The target was large ribosomal subunit protein bL21 from unclassified Spirochaetota.

Target sequence: MMYSIVEINNKQYMAEIGKPIRVDHLNAEPNTEILIDRVLLYRTDNEIKIGTPYIEGLKLKGKVLGVEKGKKIRVFKYKRRKDYRKTIGSRPLYSVIQIEPLQGGK

Starting antibody Fv, with VH and VL each numbered sequentially: VH: EVQLQQSGAELVKPGSSVKISCKTSGDIFTFASYNWVKQSHGKSLEWIGNIQPYSGSTRYNQKFKGKATLTVDKSSSTAYIQLNSLTSEDSAVYYCARRLKRIGGDRNELDDYWGQGTTLTVSS VL: DIVMTQSPASLSASVGDTVTITCRASEFIGNFLTWYQQKQGGSPQLLVYAASFRADAVPSRFSGSGSGTQFSLKINRLQPEDFGTYYCQHSFKPPWAFGGGTKLEIK

Folding the sequences together gives this model.
Amino acid sequence: MMYSIVEINNKQYMAEIGKPIRVDHLNAEPNTEILIDRVLLYRTDNEIKIGTPYIEGLKLKGKVLGVEKGKKIRVFKYKRRKDYRKTIGSRPLYSVIQIEPLQGGK
Amino acid sequence: EVQLQQSGAELVKPGSSVKISCKTSGDIFTFASYNWVKQSHGKSLEWIGNIQPYSGSTRYNQKFKGKATLTVDKSSSTAYIQLNSLTSEDSAVYYCARRLKRIGGDRNELDDYWGQGTTLTVSS
Amino acid sequence: DIVMTQSPASLSASVGDTVTITCRASEFIGNFLTWYQQKQGGSPQLLVYAASFRADAVPSRFSGSGSGTQFSLKINRLQPEDFGTYYCQHSFKPPWAFGGGTKLEIK
């Protein structure tokens, strides 16, 4: 299994190479490429690279696939009963990205 | 600091073709997209298109389809624009701009750097 | 195609003034808007991305705001080095497009 562990906006994600993952919303255009430079672990069938805490000099390419809405979260406000309905309509946004394998010795 | 170096000014005859180069450091070449922009004298900036060196994917402004061809050479970390069937209306400064979105580093930000520009003069 | 309408086209102001440049998109572009400064004889330089985030090394007297279709660039306490032309650009969907520019002249 080929995968990495990356840090994005102070959260760590395990990303299987070539499969999409959902991360907290990035302000990134769909169908564009991004650079990910905080890589904690990179594993292939042949080797594993482990950072202390980041693998020095390693950069991964990600592809932004789109945006998804998450499950509704409950936030109770104490002003009125009407605040219930605001929390019901609140859904966090996520970006869907796909990490590409390292290519060409980079 | 400017990392993009464009080829020099060109003076050419109508009907000819020209190829403008844009060289950058190799360590981030395939992580970025390369945009080409036209600026005619006294006019605003026009986006011509871009190319993503990793995939080779190109996108063109329809206004420049058939006029412009975008390519890259990964081995030399160089992006190119070729302009065909030149007329006096193609006389302008042409910029390359490297756009890179950094995610998860100390710089959760956009790197957007421009070359110095290449002046193209088409004169009969 | 999304059209970016920028105003004013030109602006004359004194050192120390505060100025605001506006940009309107013909369609929703979210916050996929950048601001550039082009000094005479130079290339465009990034000032603001994602409508409101200053690029690296850009002075805090520059601030961007807005979302959707209406955007502003505010320059506080103008300095002599702020002279030049300012452009907005959307990157929401191709073709990307620039505003017509605002030429800022400082006396």

All structures and effects on binding were computed rather than measured.

The first variant carried lysine in place of VH Tyr54 in CDR-H2. The starting design, the initial incumbent, could not be placed reliably on the target, so the tyrosine's contacts were unknown. Predicted affinity fell. The variant had no dependable binding mode either, leaving the result without a structural explanation, and the tyrosine was kept.

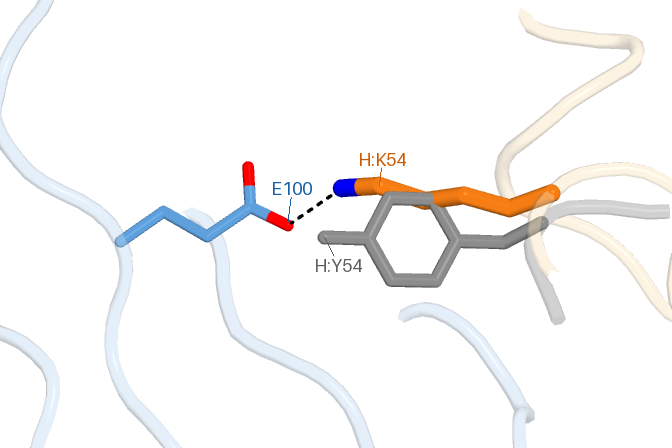
Lysine (orange) in place of VH Tyr54 (gray) is shown with target Glu100 (blue), with the earlier binder superposed on the variant. Each close-up shows one of several predicted models, with close polar atoms joined by dashes; some don't hold up in repeat predictions, and the text doesn't count them.

The next variant combined lysine in place of VH Arg59, tryptophan in place of VH Ile103 and alanine in place of VL Phe32. None of the original residues had assignable contacts. The combination underperformed the incumbent in silico and was dropped. Its placement was also uncertain, and the loss could not be traced to any one change.

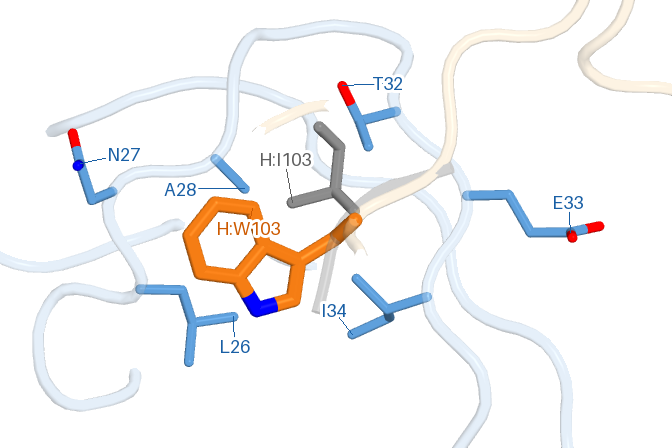
Tryptophan in place of VH Ile103 is shown in an overlay with target Leu26, Asn27, Glu33 and Ile34.

Valine in place of VL Phe32, a CDR-L1 residue whose partners were still undefined, was then tested alone. The change was computed to be unfavorable and was not retained. No reliable complex emerged, although the result suggested that a small branched side chain could not stand in for the aromatic ring.

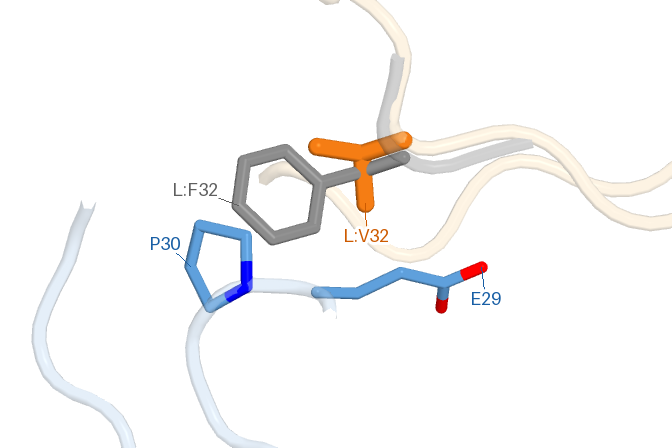
Valine in place of VL Phe32 is shown in an overlay with target Glu29 and Pro30.

Leucine in place of VH Thr30 in CDR-H1 was paired with aspartate in place of VH Gln52 in CDR-H2, again at positions without known contacts. Predicted affinity rose, and this variant became the incumbent. It adopted a defined binding mode, in which VH Leu30 rested against target Gln103 and hydrogen-bonded through its backbone to target Lys61. VH Asp52 formed salt bridges with target Lys61 and Lys63, while lying close to the like-charged target Glu33. Attraction to the lysines plausibly outweighed that repulsion, but neither change was tested alone.

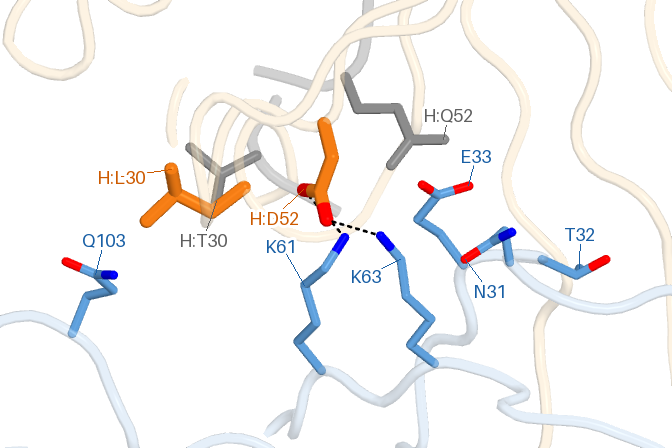
Aspartate in place of VH Gln52 and leucine in place of VH Thr30 are shown with target Glu33, Lys61, Lys63 and Gln103.

On this background came leucine in place of VH Ser33, which had lain against target Glu33 and hydrogen-bonded to it. Predicted affinity fell sharply, and the serine stayed. The variant could no longer be positioned with confidence. Leucine probably suited the site poorly because it added bulk and offered no hydroxyl to the acidic partner.

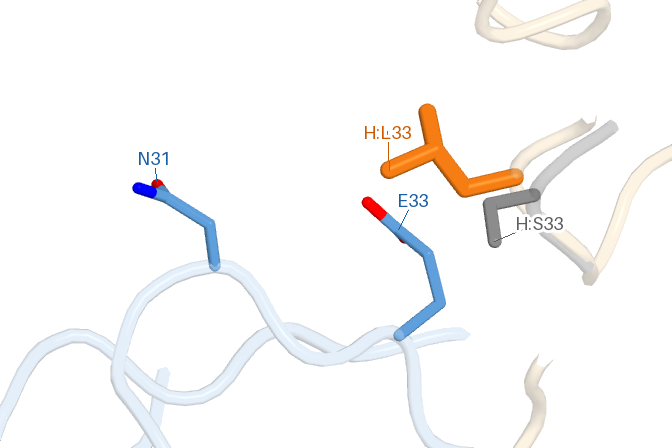
Leucine in place of VH Ser33 is shown with target Asn31 and Glu33.

Another CDR-H1 variant had methionine in place of VH Asp27, which only grazed target Lys59. The change was expected to hurt and was discarded. The binding mode became uncertain, which so marginal a contact did not readily explain. Loss of longer-range attraction between the carboxylate and the lysine was one possibility.

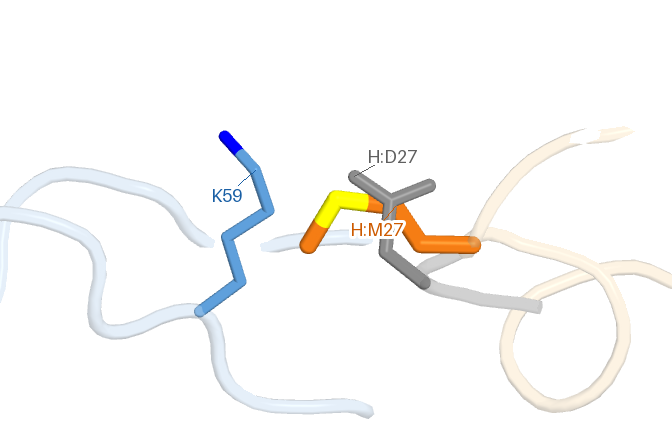
Methionine in place of VH Asp27 is shown with target Lys59.

In CDR-H3, proline was tested in place of VH Ile103. The isoleucine side chain nestled against target Ile8, Leu26 and Ile34, and its backbone hydrogen-bonded to the backbones of target Leu35 and Asp37. The variant underperformed in silico by a wide margin, leaving the incumbent unchanged. No dependable complex was obtained. Proline lacks an amide hydrogen and restricts the main chain, so it probably compromised both the backbone pairing and the hydrophobic fit.

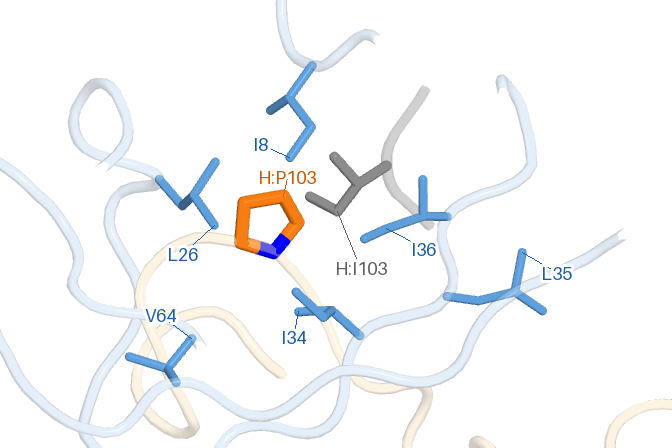
Proline in place of VH Ile103 is overlaid on the earlier complex with target Ile8, Leu26, Ile34, Leu35 and Ile36.

Serine in place of VH Arg99 altered a CDR-H3 residue that formed a salt bridge with target Glu29. This was computed to be strongly unfavorable, and the arginine was retained. The variant had no well-defined position on the target. A short, neutral serine could supply neither the reach nor the charge of arginine, suggesting that the ion pair helped anchor the loop.

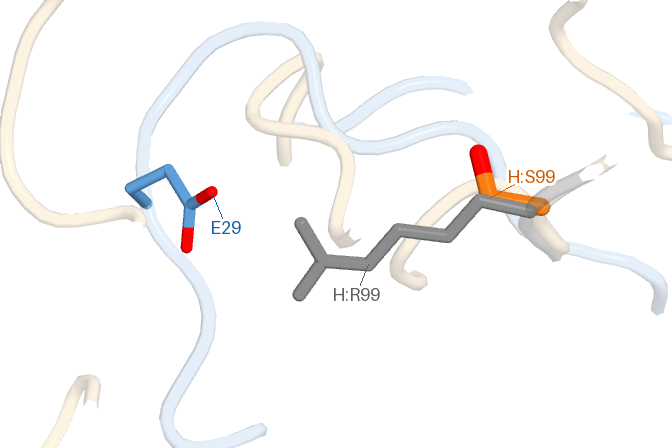
Serine in place of VH Arg99 is overlaid on the earlier complex with target Glu29.

The following variant had glycine in place of VL Ser91, a CDR-L3 residue in marginal contact with target Glu29. Predicted affinity increased greatly, and the change was carried forward. The glycine itself only brushed target Glu29 and Pro30. In CDR-H3, however, VH Gly105 gained main-chain hydrogen bonds with the backbones of target Glu7, Asn9 and Asn10, while VH Asn108 lost its hydrogen bond to target Asn9. The benefit therefore appeared indirect: removing the side chain may have let the neighboring loop settle more closely on the target.

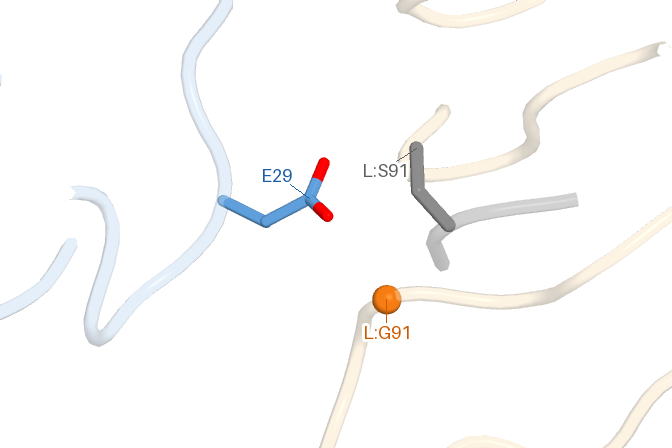
Glycine in place of VL Ser91 is shown with target Glu29.

Tyrosine in place of VH Asn108 was next combined with serine in place of VL Phe53 in CDR-L2. The asparagine had hydrogen-bonded to the backbone of target Leu26, and the phenylalanine had leaned on target Asn27. The pair was expected to hurt substantially and was not adopted. VL Ser53 made a hydrogen bond to target Asn27, but VH Tyr108 found no persistent partner, and VH Gly105 lost its backbone bonds to target Glu7, Asn9 and Asn10. The bulky tyrosine may have displaced CDR-H3, although loss of the VL aromatic ring could also have contributed.

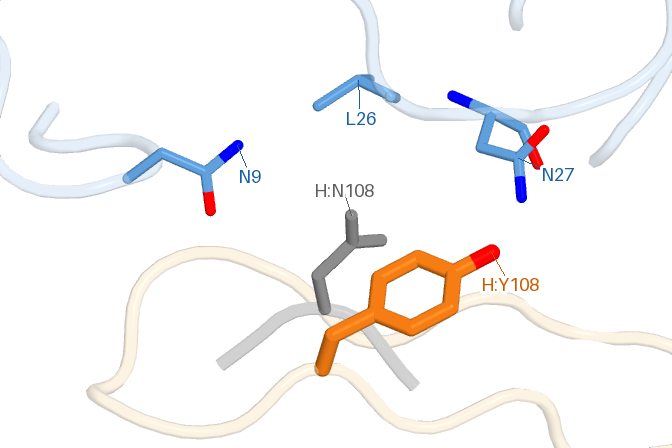
Tyrosine in place of VH Asn108 is shown with target Asn9, Leu26 and Asn27.

A further variant carried serine in place of VH Asp52, threonine in place of VH Gly105 and glutamine in place of VH Asp106. In the incumbent, VH Asp52 formed a salt bridge with target Lys61 near target Glu33, VH Gly105 bonded to the backbones of target Glu7, Asn9 and Asn10, and VH Asp106 grazed target Asn10. Predicted affinity decreased, and none of the changes was kept. VH Ser52 only skimmed target Glu33. VH Thr105 traded the backbone pairing for a hydrogen bond to target Arg38, which VH Gln106 touched lightly. Backbone bonds from VH Leu30 and Phe31 to target Lys61, and from VH Ile103 to target Asp37, also disappeared. The new bond presumably could not offset these losses, but the individual effects were not separable.

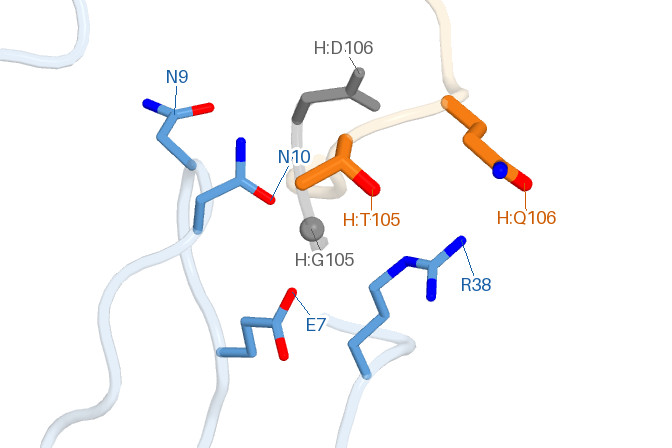
Threonine in place of VH Gly105 and glutamine in place of VH Asp106 are shown with target Glu7, Asn9, Asn10 and Arg38.

Glycine in place of VH Ala32 removed a methyl group from a residue in light contact with target Glu33 and Lys61. Predicted affinity was essentially unchanged, and the incumbent stood. The glycine kept the same light contacts. VH Ser33 gained hydrogen bonds to target Glu33, and VH Arg107 no longer sat near the like-charged target Arg38. Conversely, VH Phe31 lost its backbone bond to target Lys61, and VH Tyr54 its packing against target Glu100. These shifts apparently canceled out.

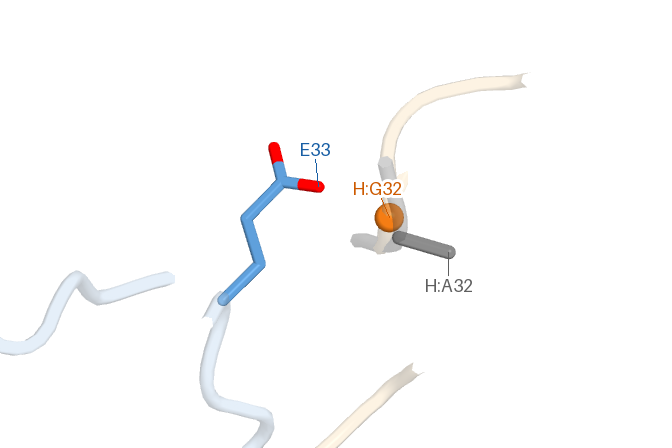
Glycine in place of VH Ala32 is shown with target Glu33.

Serine was then tested alone in place of VH Asp106, which made only glancing contact with target Asn10. The variant underperformed in silico and was set aside. The serine touched the same residue just as lightly, and VH Asn108 regained its bond to target Asn9. However, VH Gly105 lost its backbone bonds to target Glu7 and Asn10, and VH Arg107 lost a salt bridge with target Asp37. The aspartate may thus have mattered more for the shape of the loop than for direct contact.

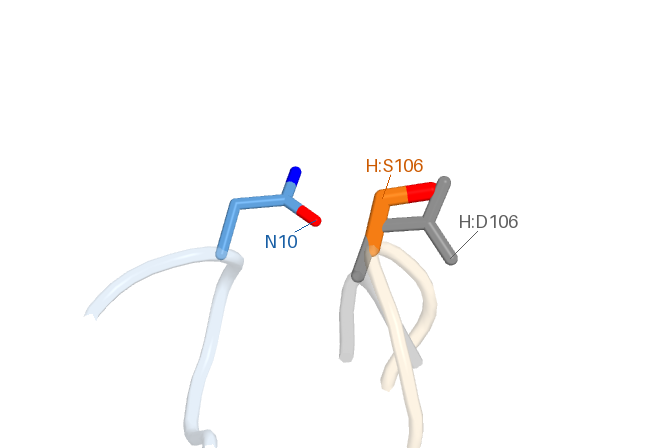
Serine in place of VH Asp106 is shown with target Asn10.

Leucine in place of VH Lys101 followed. The lysine had hydrogen-bonded to the backbone of target Leu26, lain against target Ile34 and paired its main chain with those of target Glu33 and Leu35. The change was computed to be favorable and entered the incumbent. Leucine preserved the main-chain pairing and packed against both target Leu26 and Ile34, and VH Asn108 bonded to target Asn9. A nonpolar side chain probably suited this hydrophobic patch better than a charged one. The gain came despite the loss of backbone bonds from VH Ile103 to target Asp37 and from VH Gly105 to target Glu7, and of the salt bridge between VH Arg107 and target Asp37.

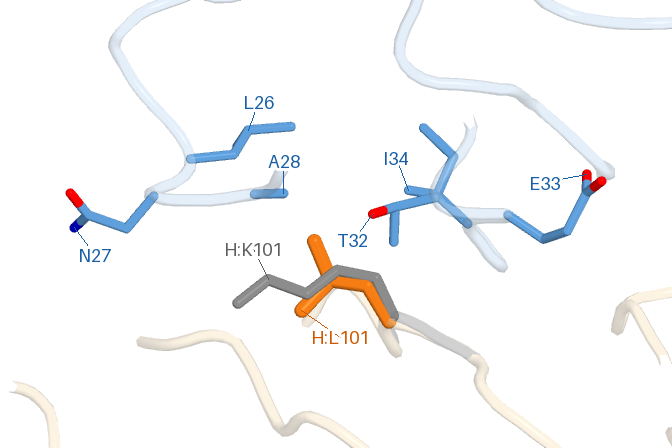
Leucine in place of VH Lys101 is shown with target Leu26, Asn27, Glu33 and Ile34.

A VL variant combined tyrosine in place of Gly30, alanine in place of Phe92 and lysine in place of Trp96. VL Gly30 and Phe92 had no lasting contact with the target, whereas VL Trp96 rested on target Asn31. The variant outperformed the incumbent in silico and replaced it. VL Tyr30 reached target Val67, VL Ala92 brushed target Pro30, and VL Lys96 formed a salt bridge with target Glu29. Elsewhere, VH Asp52 recovered its salt bridge with target Lys63, VH Arg59 packed against target Asn31, and VL Asn31 hydrogen-bonded to target Asn27. VH Phe31 lost its backbone bond to target Lys61, and VH Leu101 its packing against target Leu26. Both the added charge pairing and the new nonpolar contact were plausible contributors, though no single change could be credited.

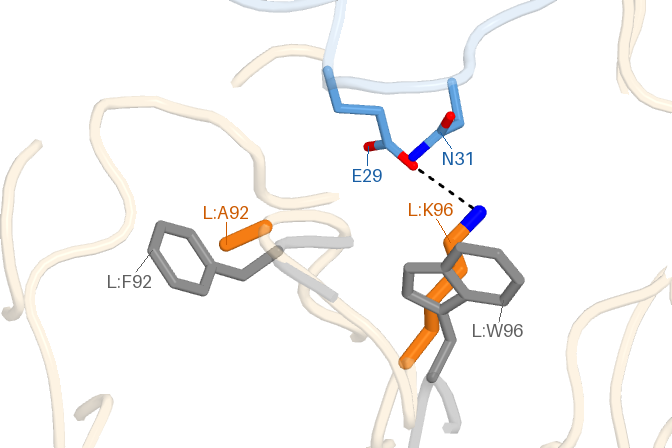
Lysine in place of VL Trp96 and alanine in place of VL Phe92 are shown with target Glu29 and Asn31.

Histidine in place of VH Leu100 was paired with glutamine in place of VH Asp106. The leucine had lain across target Glu33, Ile34 and Leu35, and the aspartate by then hydrogen-bonded to target Asn10. Predicted affinity fell, and the incumbent was retained. VH His100 still met target Glu33 and Leu35 but no longer packed against Ile34, while VH Gln106 only grazed target Asn9 and Asn10. VH Leu101 shifted from target Ile34 to Leu26, VH Ile103 lost its packing against target Leu35, and VH Gly104 lost a backbone bond to target Asn9. The more polar histidine, the missing aspartate or both may have loosened the fit of CDR-H3.

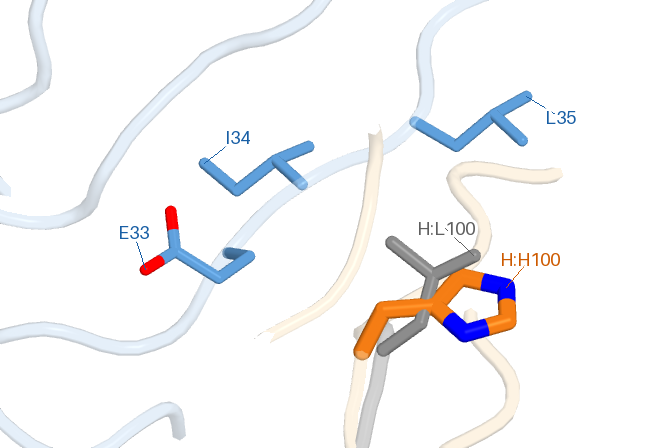
Histidine in place of VH Leu100 is shown with target Glu33, Ile34 and Leu35.

The best design overall differed from the start by VH Leu30, Asp52 and Leu101 and by VL Tyr30, Gly91, Ala92 and Lys96. It far outperformed the starting design in silico, and its interface was modeled with confidence.

Final sequence: VH: EVQLQQSGAELVKPGSSVKISCKTSGDIFLFASYNWVKQSHGKSLEWIGNIDPYSGSTRYNQKFKGKATLTVDKSSSTAYIQLNSLTSEDSAVYYCARRLLRIGGDRNELDDYWGQGTTLTVSS VL: DIVMTQSPASLSASVGDTVTITCRASEFIYNFLTWYQQKQGGSPQLLVYAASFRADAVPSRFSGSGSGTQFSLKINRLQPEDFGTYYCQHGAKPPKAFGGGTKLEIK

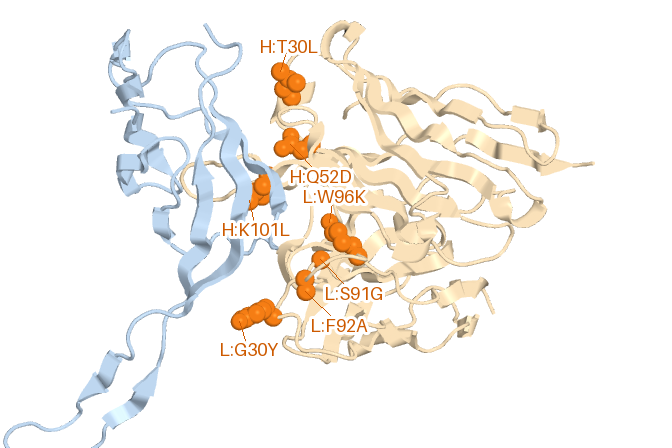
The whole final complex is shown with the target in pale blue, the binder in pale orange and the side chains that differ from the start as orange spheres.

Taken together, the predictions favored a CDR-H3 that paired its backbone with the target strand at Glu33 and Leu35. Aliphatic side chains at VH 100, 101 and 103 covered the hydrophobic surface formed by target Ile8, Leu26 and Ile34 to Ile36. Small or polar residues, VH Gly104, Gly105, Asp106 and Asn108, hydrogen-bonded to target Asn9 and Asn10, apparently helped by glycine at VL 91.

Around this core, the favored designs offered complementary charges: positive side chains at VH 99 and VL 96 for target Glu29, and a carboxylate at VH 52 for target Lys61 and Lys63. Aromatic rings lined the flanks, with VH Phe31 and Tyr54 near target Lys61, VL Tyr30 and Phe32 near target Val67, and VL Phe53 on target Asn27. Several of these preferences rested only on combined changes or modeled contacts. The clearest changes to avoid were proline at VH 103, the bulkier leucine at VH 33 and loss of the arginine at VH 99. Smaller predicted penalties followed neutral replacements for VH Asp27 or Asp106 and removal of the ring at VH 54 or VL 32.